# Nanobody variants against a xanthine dehydrogenase accessory protein

The target is a xanthine dehydrogenase accessory protein from the Terrabacteria group.

Target sequence: MDWLDALQLLREEGSPGVLVTVTDVRGHAPRRAGTKMVVAAERTWDTVGGGNLEATVVERARALIAADTDEPQTLEFSLTEHAPVEHARQCCGGVVKVLLEPQRARPVVAVFGMGHVGWELAHVLSRFPVRVHLVDSRAEHVAPARFEGLTGGPARLEPRHSPAPENALGELPAGAHVLIMSHDHAEDFILCDAALRRGDLATVGLIGSSAKWARFRKRLVAEGHPAAAVDAITCPIGLPGVPGKSPAAIAVSVAAALLEQFGP

Starting nanobody, numbered sequentially along the chain: DVQLVESGGGLVQAGGSLRLSCAASGFTFRNRFMYWGRQAPGKGREWVSGIYGRRGKTAYASSVKGRFTISRDNAKNTLYLQMNNLKPEDTALYYCAKLTGSSEDPTYWGQGTQVTVSS

The predicted pose of the binder on its target:
Amino acid sequence: MDWLDALQLLREEGSPGVLVTVTDVRGHAPRRAGTKMVVAAERTWDTVGGGNLEATVVERARALIAADTDEPQTLEFSLTEHAPVEHARQCCGGVVKVLLEPQRARPVVAVFGMGHVGWELAHVLSRFPVRVHLVDSRAEHVAPARFEGLTGGPARLEPRHSPAPENALGELPAGAHVLIMSHDHAEDFILCDAALRRGDLATVGLIGSSAKWARFRKRLVAEGHPAAAVDAITCPIGLPGVPGKSPAAIAVSVAAALLEQFGP
Amino acid sequence: DVQLVESGGGLVQAGGSLRLSCAASGFTFRNRFMYWGRQAPGKGREWVSGIYGRRGKTAYASSVKGRFTISRDNAKNTLYLQMNNLKPEDTALYYCAKLTGSSEDPTYWGQGTQVTVSS
Repeated sequence: MDWLDALQLLREEGSPGVLVTVTDVRGHAPRRAGTKMVVAAERTWDTVGGGNLEATVVERARALIAADTDEPQTLEFSLTEHAPVEHARQCCGGVVKVLLEPQRARPVVAVFGMGHVGWELAHVLSRFPVRVHLVDSRAEHVAPARFEGLTGGPARLEPRHSPAPENALGELPAGAHVLIMSHDHAEDFILCDAALRRGDLATVGLIGSSAKWARFRKRLVAEGHPAAAVDAITCPIGLPGVPGKSPAAIAVSVAAALLEQFGP
Repeated sequence: DVQLVESGGGLVQAGGSLRLSCAASGFTFRNRFMYWGRQAPGKGREWVSGIYGRRGKTAYASSVKGRFTISRDNAKNTLYLQMNNLKPEDTALYYCAKLTGSSEDPTYWGQGTQVTVSS
């Protein structure tokens, strides 16, 4: 598996990575300009020559992944006998420039409840390079025909019928954004409970009134969830101060809040 | 093994500021909901502030809202608590915490760092 295959693999997994390219070589160096490698949190594909240069590049790339940045960085290495590393005196006598290009994972959003708000939200999100799970316990709400006009854009929309939606929530990758807006308060509560048991979601939002939230909060704390985690659930969902209760207005408000969380 | 190591506590006058740090290891920090709790002498442990993963939403106990700021540096696997306008009632042992995913023992706590606020 080469660097190109690795980029495709990371995209399908929803995992971040860094594309490393040797951009300039002067004098003697382990690899030529145009040489590439891919670095992920715990994996690498291809090489830029091994040794201390590659170790430093891998370390720097992994710091970029952890920082969740899309800003490219250029590193310059002098491969002389005076380099401070263990094998420096045996290195090639050259200068190497390396470009690190972060490949951020597409955000993952899971919408639980494909009523009017859920559909409007799918419509808005279909225009962004995001992966969206569209989950409902009612099969007709996630029938493929509902979404035919939304395909072909940058988003990957994944409708899913799940009679027990908490199972679909349990299968989400770490860092997913979860939006709970089902037709049934009992289902909403089960989803809140499941989301809190994860502990590795990026955000959790719940549609509902202040009265609904007050009840849910009390029950979730009584069920043994740490109050800090419960109070991190966003209710009401969306940006504060956006007026209107129409499904479209709510969807715009929620999408705006999500875009803030995705970052630049 | 999971480790949470708190630091930055100390003695400070009322109205002063402190910044606590928590160094984390043994788990994937950047995706984990993290929080601070505290325990005053003779009282039970209470939560203070929490933060979801990467660009996560924050939450604060009402007693500290507006005075404390939680943050994280995922590149350094470090959680922070900036405490401003400290009051004597903020005197406590402050703990870094993460969720375990277990309903029986839902929270993993560090050993704590002492904050003492003099009047």

All structures and effects on binding are computed by a model rather than measured.

## Y52R

What happens when arginine replaces Y52 in the binder's CDR2?

Y52R is predicted to impair binding relative to the starting design, which remains the incumbent. An aromatic ring gives way to a flexible, positively charged chain, but neither design is placed reliably on the target, so contacts cannot explain the loss.

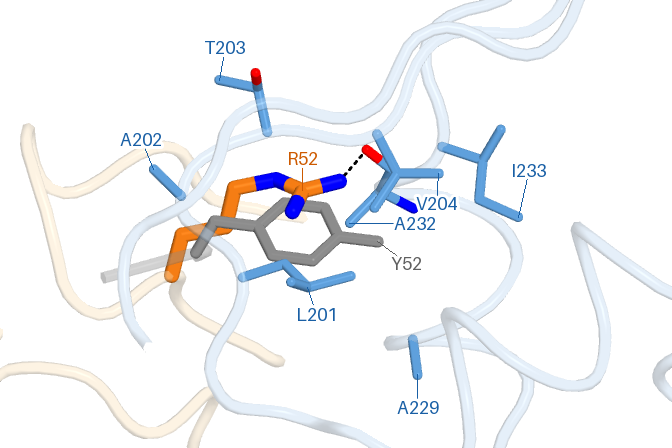
Y52R is shown with the old side chain in gray, the new one in orange, and target residues including A202, T203 and A232 in blue. Each close-up shows one of several predicted models, with close polar atoms joined by dashes; the text goes by what most predictions agree on, which may be fewer bonds.

## P106E

How does glutamate fare in place of P106 in the binder's CDR3?

It comes out behind in the prediction and is dropped. Replacing proline frees the backbone, and glutamate adds a negative charge. Either could matter, though the binding mode is uncertain before and after.

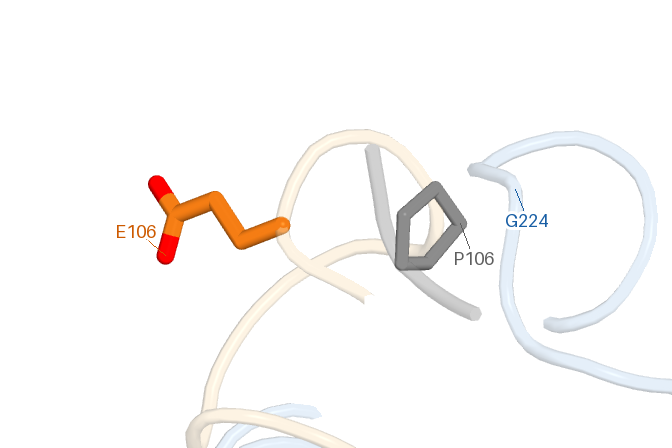
P106E is shown with target residue G224.

## F33I

What does isoleucine do at the binder's F33, in CDR1?

F33I is expected to reduce affinity, so the starting design stays. There are no dependable contacts to compare. Since both side chains are nonpolar, hydrophobicity alone seems insufficient here.

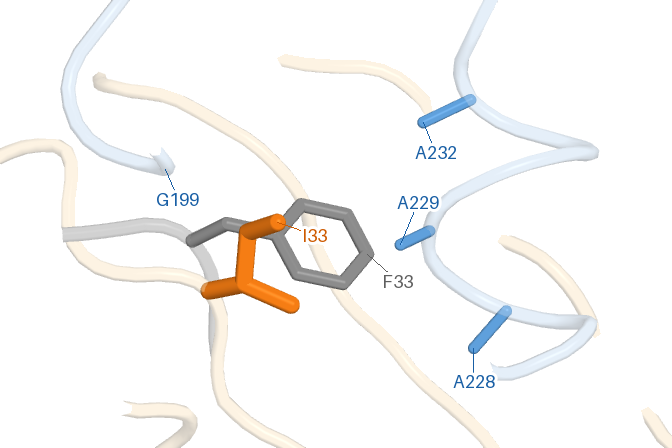
F33I appears with target residues G199, A228, A229 and A232.

## F33V

And what about the smaller valine at the same position?

This too is a predicted loss against the starting design, and it is discarded. The complex remains poorly defined, but valine and isoleucine both branch close to the backbone and may be poor substitutes for a flat ring.

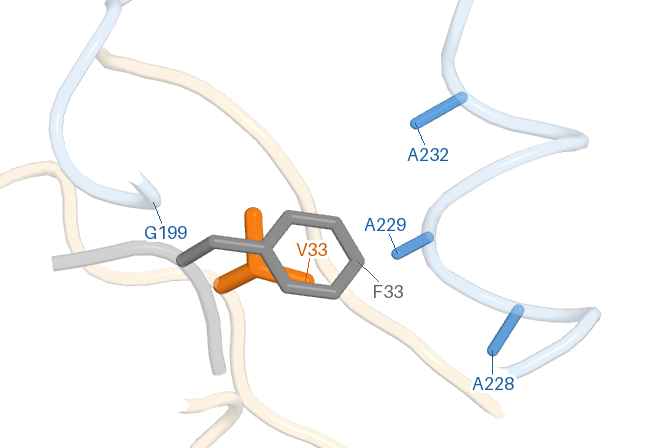
F33V appears with target residues G199, A228, A229 and A232.

## F33Y+L99I

What follows from pairing tyrosine at binder position 33 with isoleucine at position 99, in CDR3?

The pair is predicted to impair binding, leaving the incumbent unchanged. One substitution adds a hydroxyl to the ring and the other moves a branch toward the backbone. With no trustworthy structure and both made at once, the cause cannot be assigned.

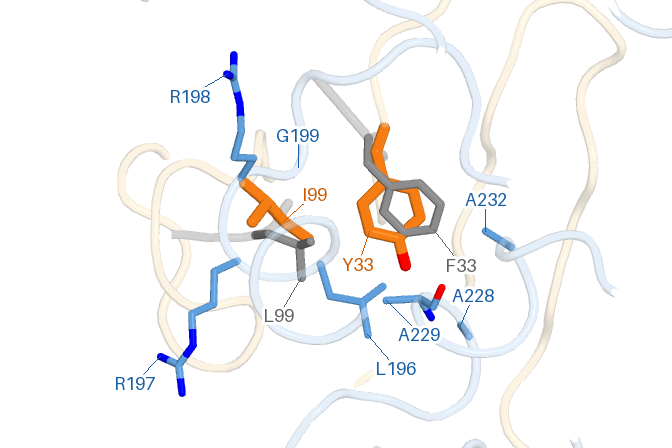
F33Y+L99I is drawn with target residues including L196, G199, A229 and A232.

## R32W

How does tryptophan compare with R32 in the binder's CDR1?

R32W brings a large predicted gain, and this variant becomes the incumbent. The arginine design has no well-defined placement, whereas the variant settles onto the target with W32 against loop residues G199 and D200.

Glycine leaves its backbone accessible, so a broad ring with a polar NH plausibly suits this flat, partly polar surface. Arginine might look like a natural partner for the target's D200, but opposite charges alone do not ensure a good fit.

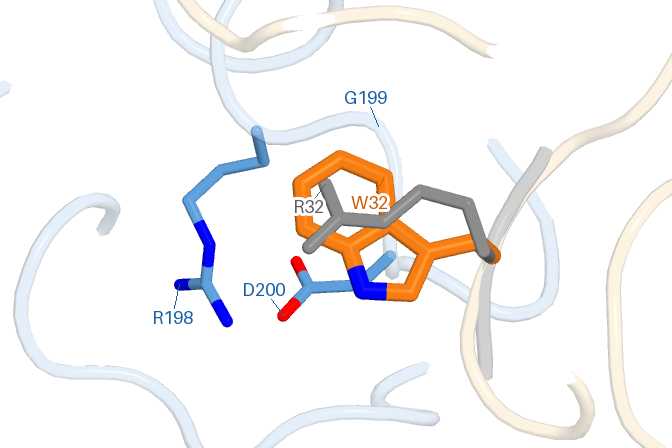
R32W is shown beside target residues R198, G199 and D200.

## Y52V

With W32 in place, what is the effect of valine at the binder's Y52?

The variant falls behind the incumbent in the prediction and is set aside. Y52 rests against the target's A202, T203 and A232, while valine only grazes the two alanines. The binder's A59 also shifts its contact from target A232 to D231. Together with the arginine result, this suggests that the position benefits from both the reach and the ring shape of tyrosine.

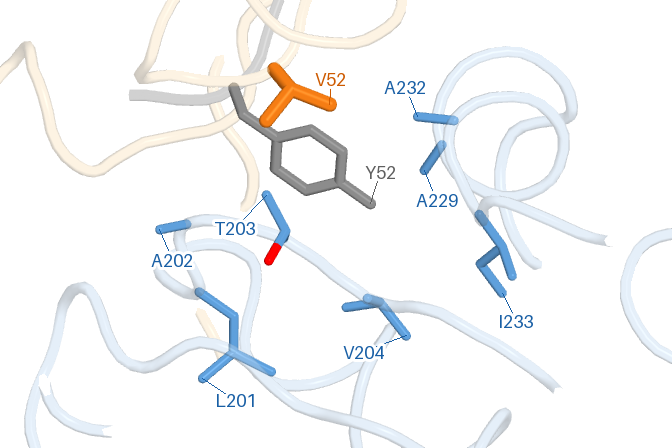
Y52V is drawn among target residues including A202, T203 and A232.

## N31T

What if the binder's N31, in CDR1, becomes threonine?

N31T is expected to reduce affinity, so asparagine is retained. Both residues lie against A174 in a target loop, and the contacts do not account for the difference.

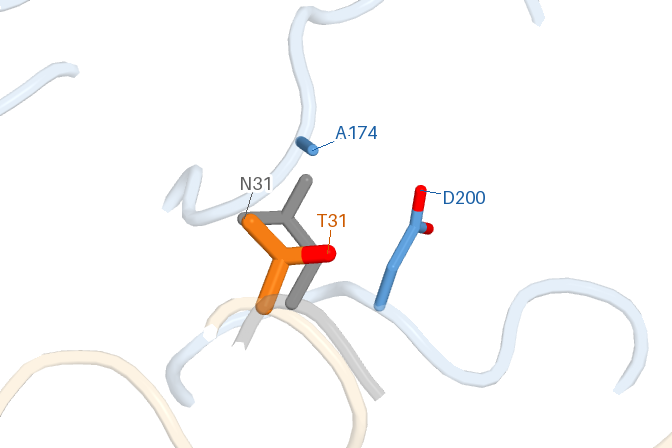
N31T is shown with target residues A174 and D200.

## Y35I+L99F

How does the binder respond to isoleucine at position 35 in CDR1 together with phenylalanine at 99 in CDR3?

The result is a large predicted loss, and neither substitution is kept. Y35 covers the target's P226 and A228, whereas I35 makes no lasting contact. F99 still meets target P226 and A229 but lacks leucine's contact with G199. Elsewhere, target D231 loses the binder's framework residue W47 and picks up its A59.

Poorer packing around the nonpolar start of this target helix is a likely cause, although the share due to each substitution is unknown.

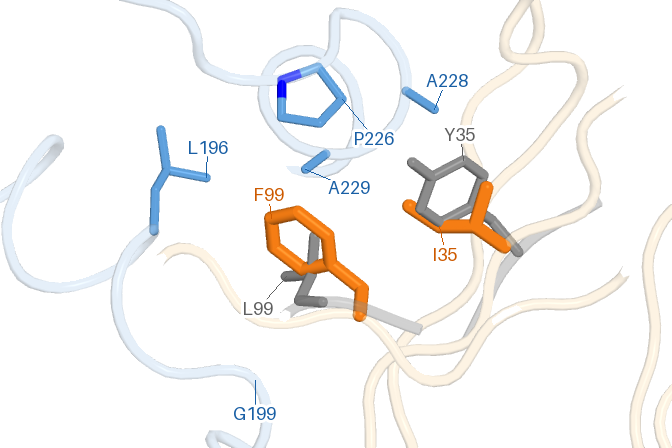
Y35I+L99F appears with target residues L196, G199, P226, A228 and A229.

## F33S

What comes of putting serine at the binder's F33?

F33S is predicted to impair binding severely, and the incumbent stands. F33 lays its ring on the target's helical A228, A229 and A232, while its backbone hydrogen-bonds to the backbone of target G199. With serine, the model can no longer place the binder with confidence. Serine has the same backbone groups, so the missing ring is the more likely problem.

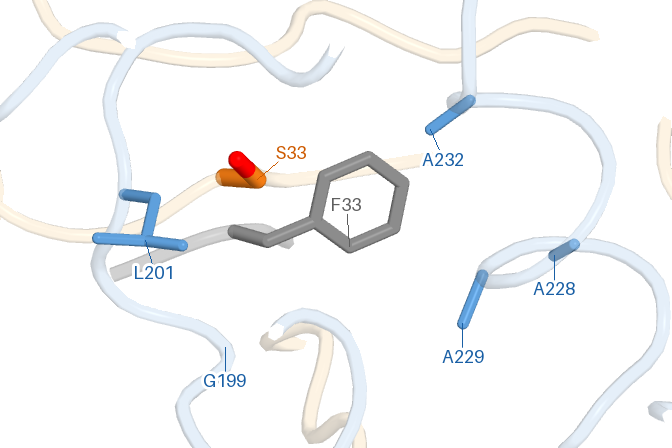
F33S is drawn with target residues including G199, A228, A229 and A232.

## W32F

Where does phenylalanine stand against tryptophan at binder position 32?

It comes out far behind in the prediction, so W32 stays. Both rings contact the target's G199 and D200, while target D231 again trades binder W47 for A59. These contacts do little to explain so large a drop. Phenylalanine is smaller and has no polar group, which may matter beside an aspartate and exposed backbone.

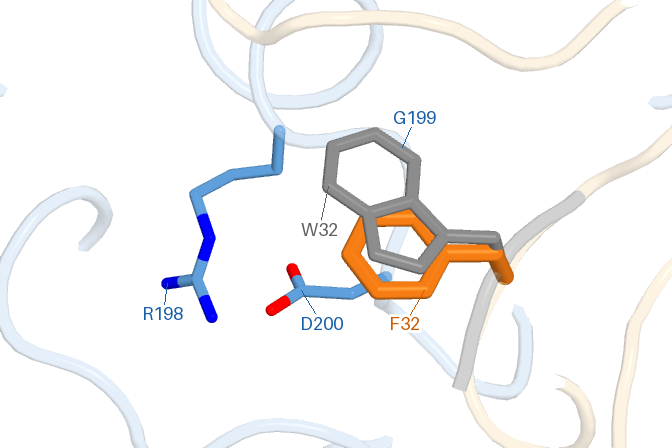
W32F is shown beside target residues R198, G199 and D200.

## F33H

How does histidine perform in place of the binder's F33?

It is expected to reduce affinity sharply and is not carried forward. F33 has defined contacts with the target's three helical alanines and G199, but the histidine variant yields no reliable complex. A smaller, more polar ring appears to be a poor match for a surface of methyl groups.

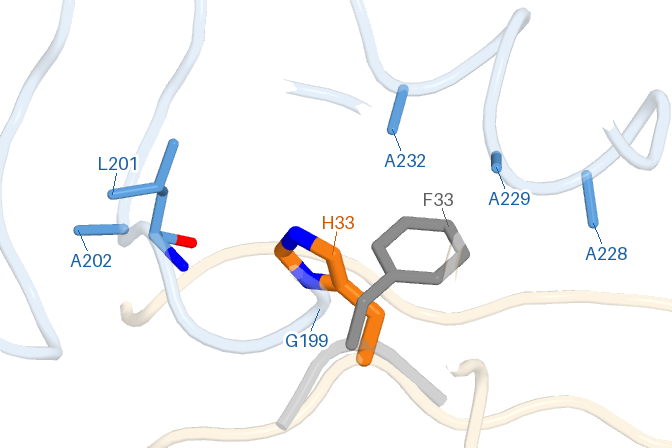
F33H is drawn with target residues including G199, A228, A229 and A232.

## S103G+T107S

What happens when S103 becomes glycine and T107 becomes serine in the binder's CDR3?

Together they are predicted to improve binding, and both join W32 in the new incumbent. S103 has no consistent target contact, whereas G103 brushes the target's R197. Binder position 107 only skims target P226, as either threonine or serine.

Such light contacts explain little. The smaller residues may let the loop settle more easily, but neither can be credited alone.

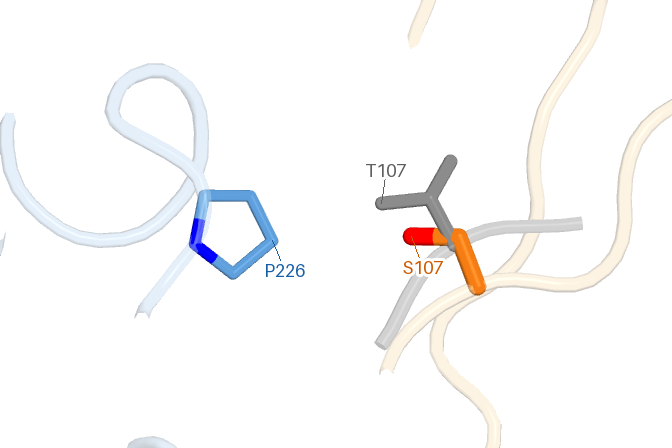
T107S is shown with target residue P226.

## W32Y

How does tyrosine fare in place of the binder's W32?

W32Y is expected to enhance affinity over the incumbent and is adopted. Tyrosine lies against the same target residues, G199 and D200, so no new partner explains the gain. Tyrosine and tryptophan both combine an aromatic ring with a polar group, while phenylalanine lacks the polar group and arginine the ring. That combination may be what suits this loop, though no hydrogen bond from position 32 is identified.

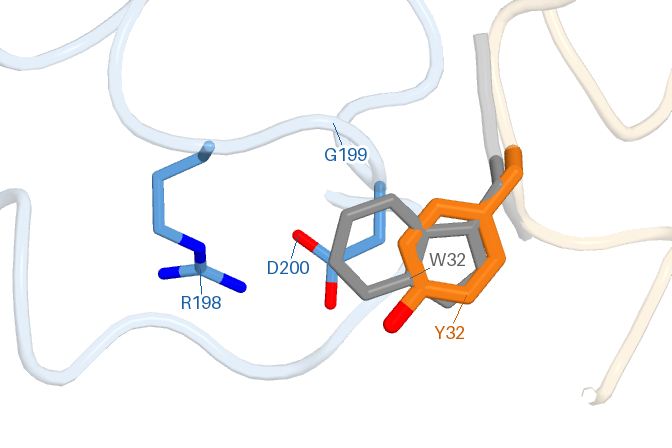
W32Y is shown beside target residues R198, G199 and D200.

## R32Y+S103G+T107S

Which design is best overall?

The variant carrying R32Y+S103G+T107S comes out far ahead of the starting design in the prediction, with a confidently modelled interface.

Final sequence: DVQLVESGGGLVQAGGSLRLSCAASGFTFRNYFMYWGRQAPGKGREWVSGIYGRRGKTAYASSVKGRFTISRDNAKNTLYLQMNNLKPEDTALYYCAKLTGSGEDPSYWGQGTQVTVSS

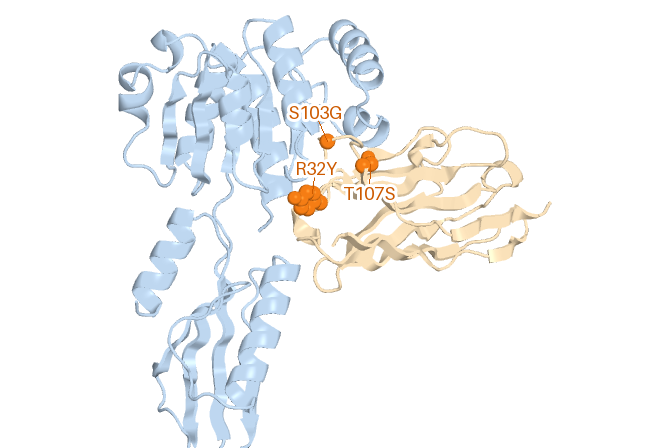
The whole final complex shows the target in pale blue and the binder in pale orange, with side chains that differ from the start as orange spheres.

## What does this target want from a binder?

The predictions favor nonpolar cover for the target's P226, A228, A229 and A232, supplied by the binder's F33, Y35, L99 and P106. Phenylalanine is preferred at 33, which also makes a backbone hydrogen bond to target G199. Beside it, binder position 32 does best with an aromatic ring bearing a polar group against target G199 and D200: tyrosine first, then tryptophan.

In CDR2, they favor tyrosine at 52, which in the final model contacts target A202, T203 and A232 and hydrogen-bonds to the backbone of A232. Asparagine is preferred to threonine at binder position 31, and the small G103 and S107 are favored as a pair.

Other modelled contacts are untested by substitution. Binder W47 lies against target A227, A228 and D231, and binder A59 against target A232. Binder R54 hydrogen-bonds to the backbone of target A174 and binder K57 to target T234, while R55 and K57 both touch the target's Q261.

The predictions argue against branched aliphatic or polar replacements at binder position 33, arginine or phenylalanine at 32, arginine or valine at 52, and glutamate at 106. F33Y+L99I and Y35I+L99F are also disfavored, though that evidence applies only to the pairs.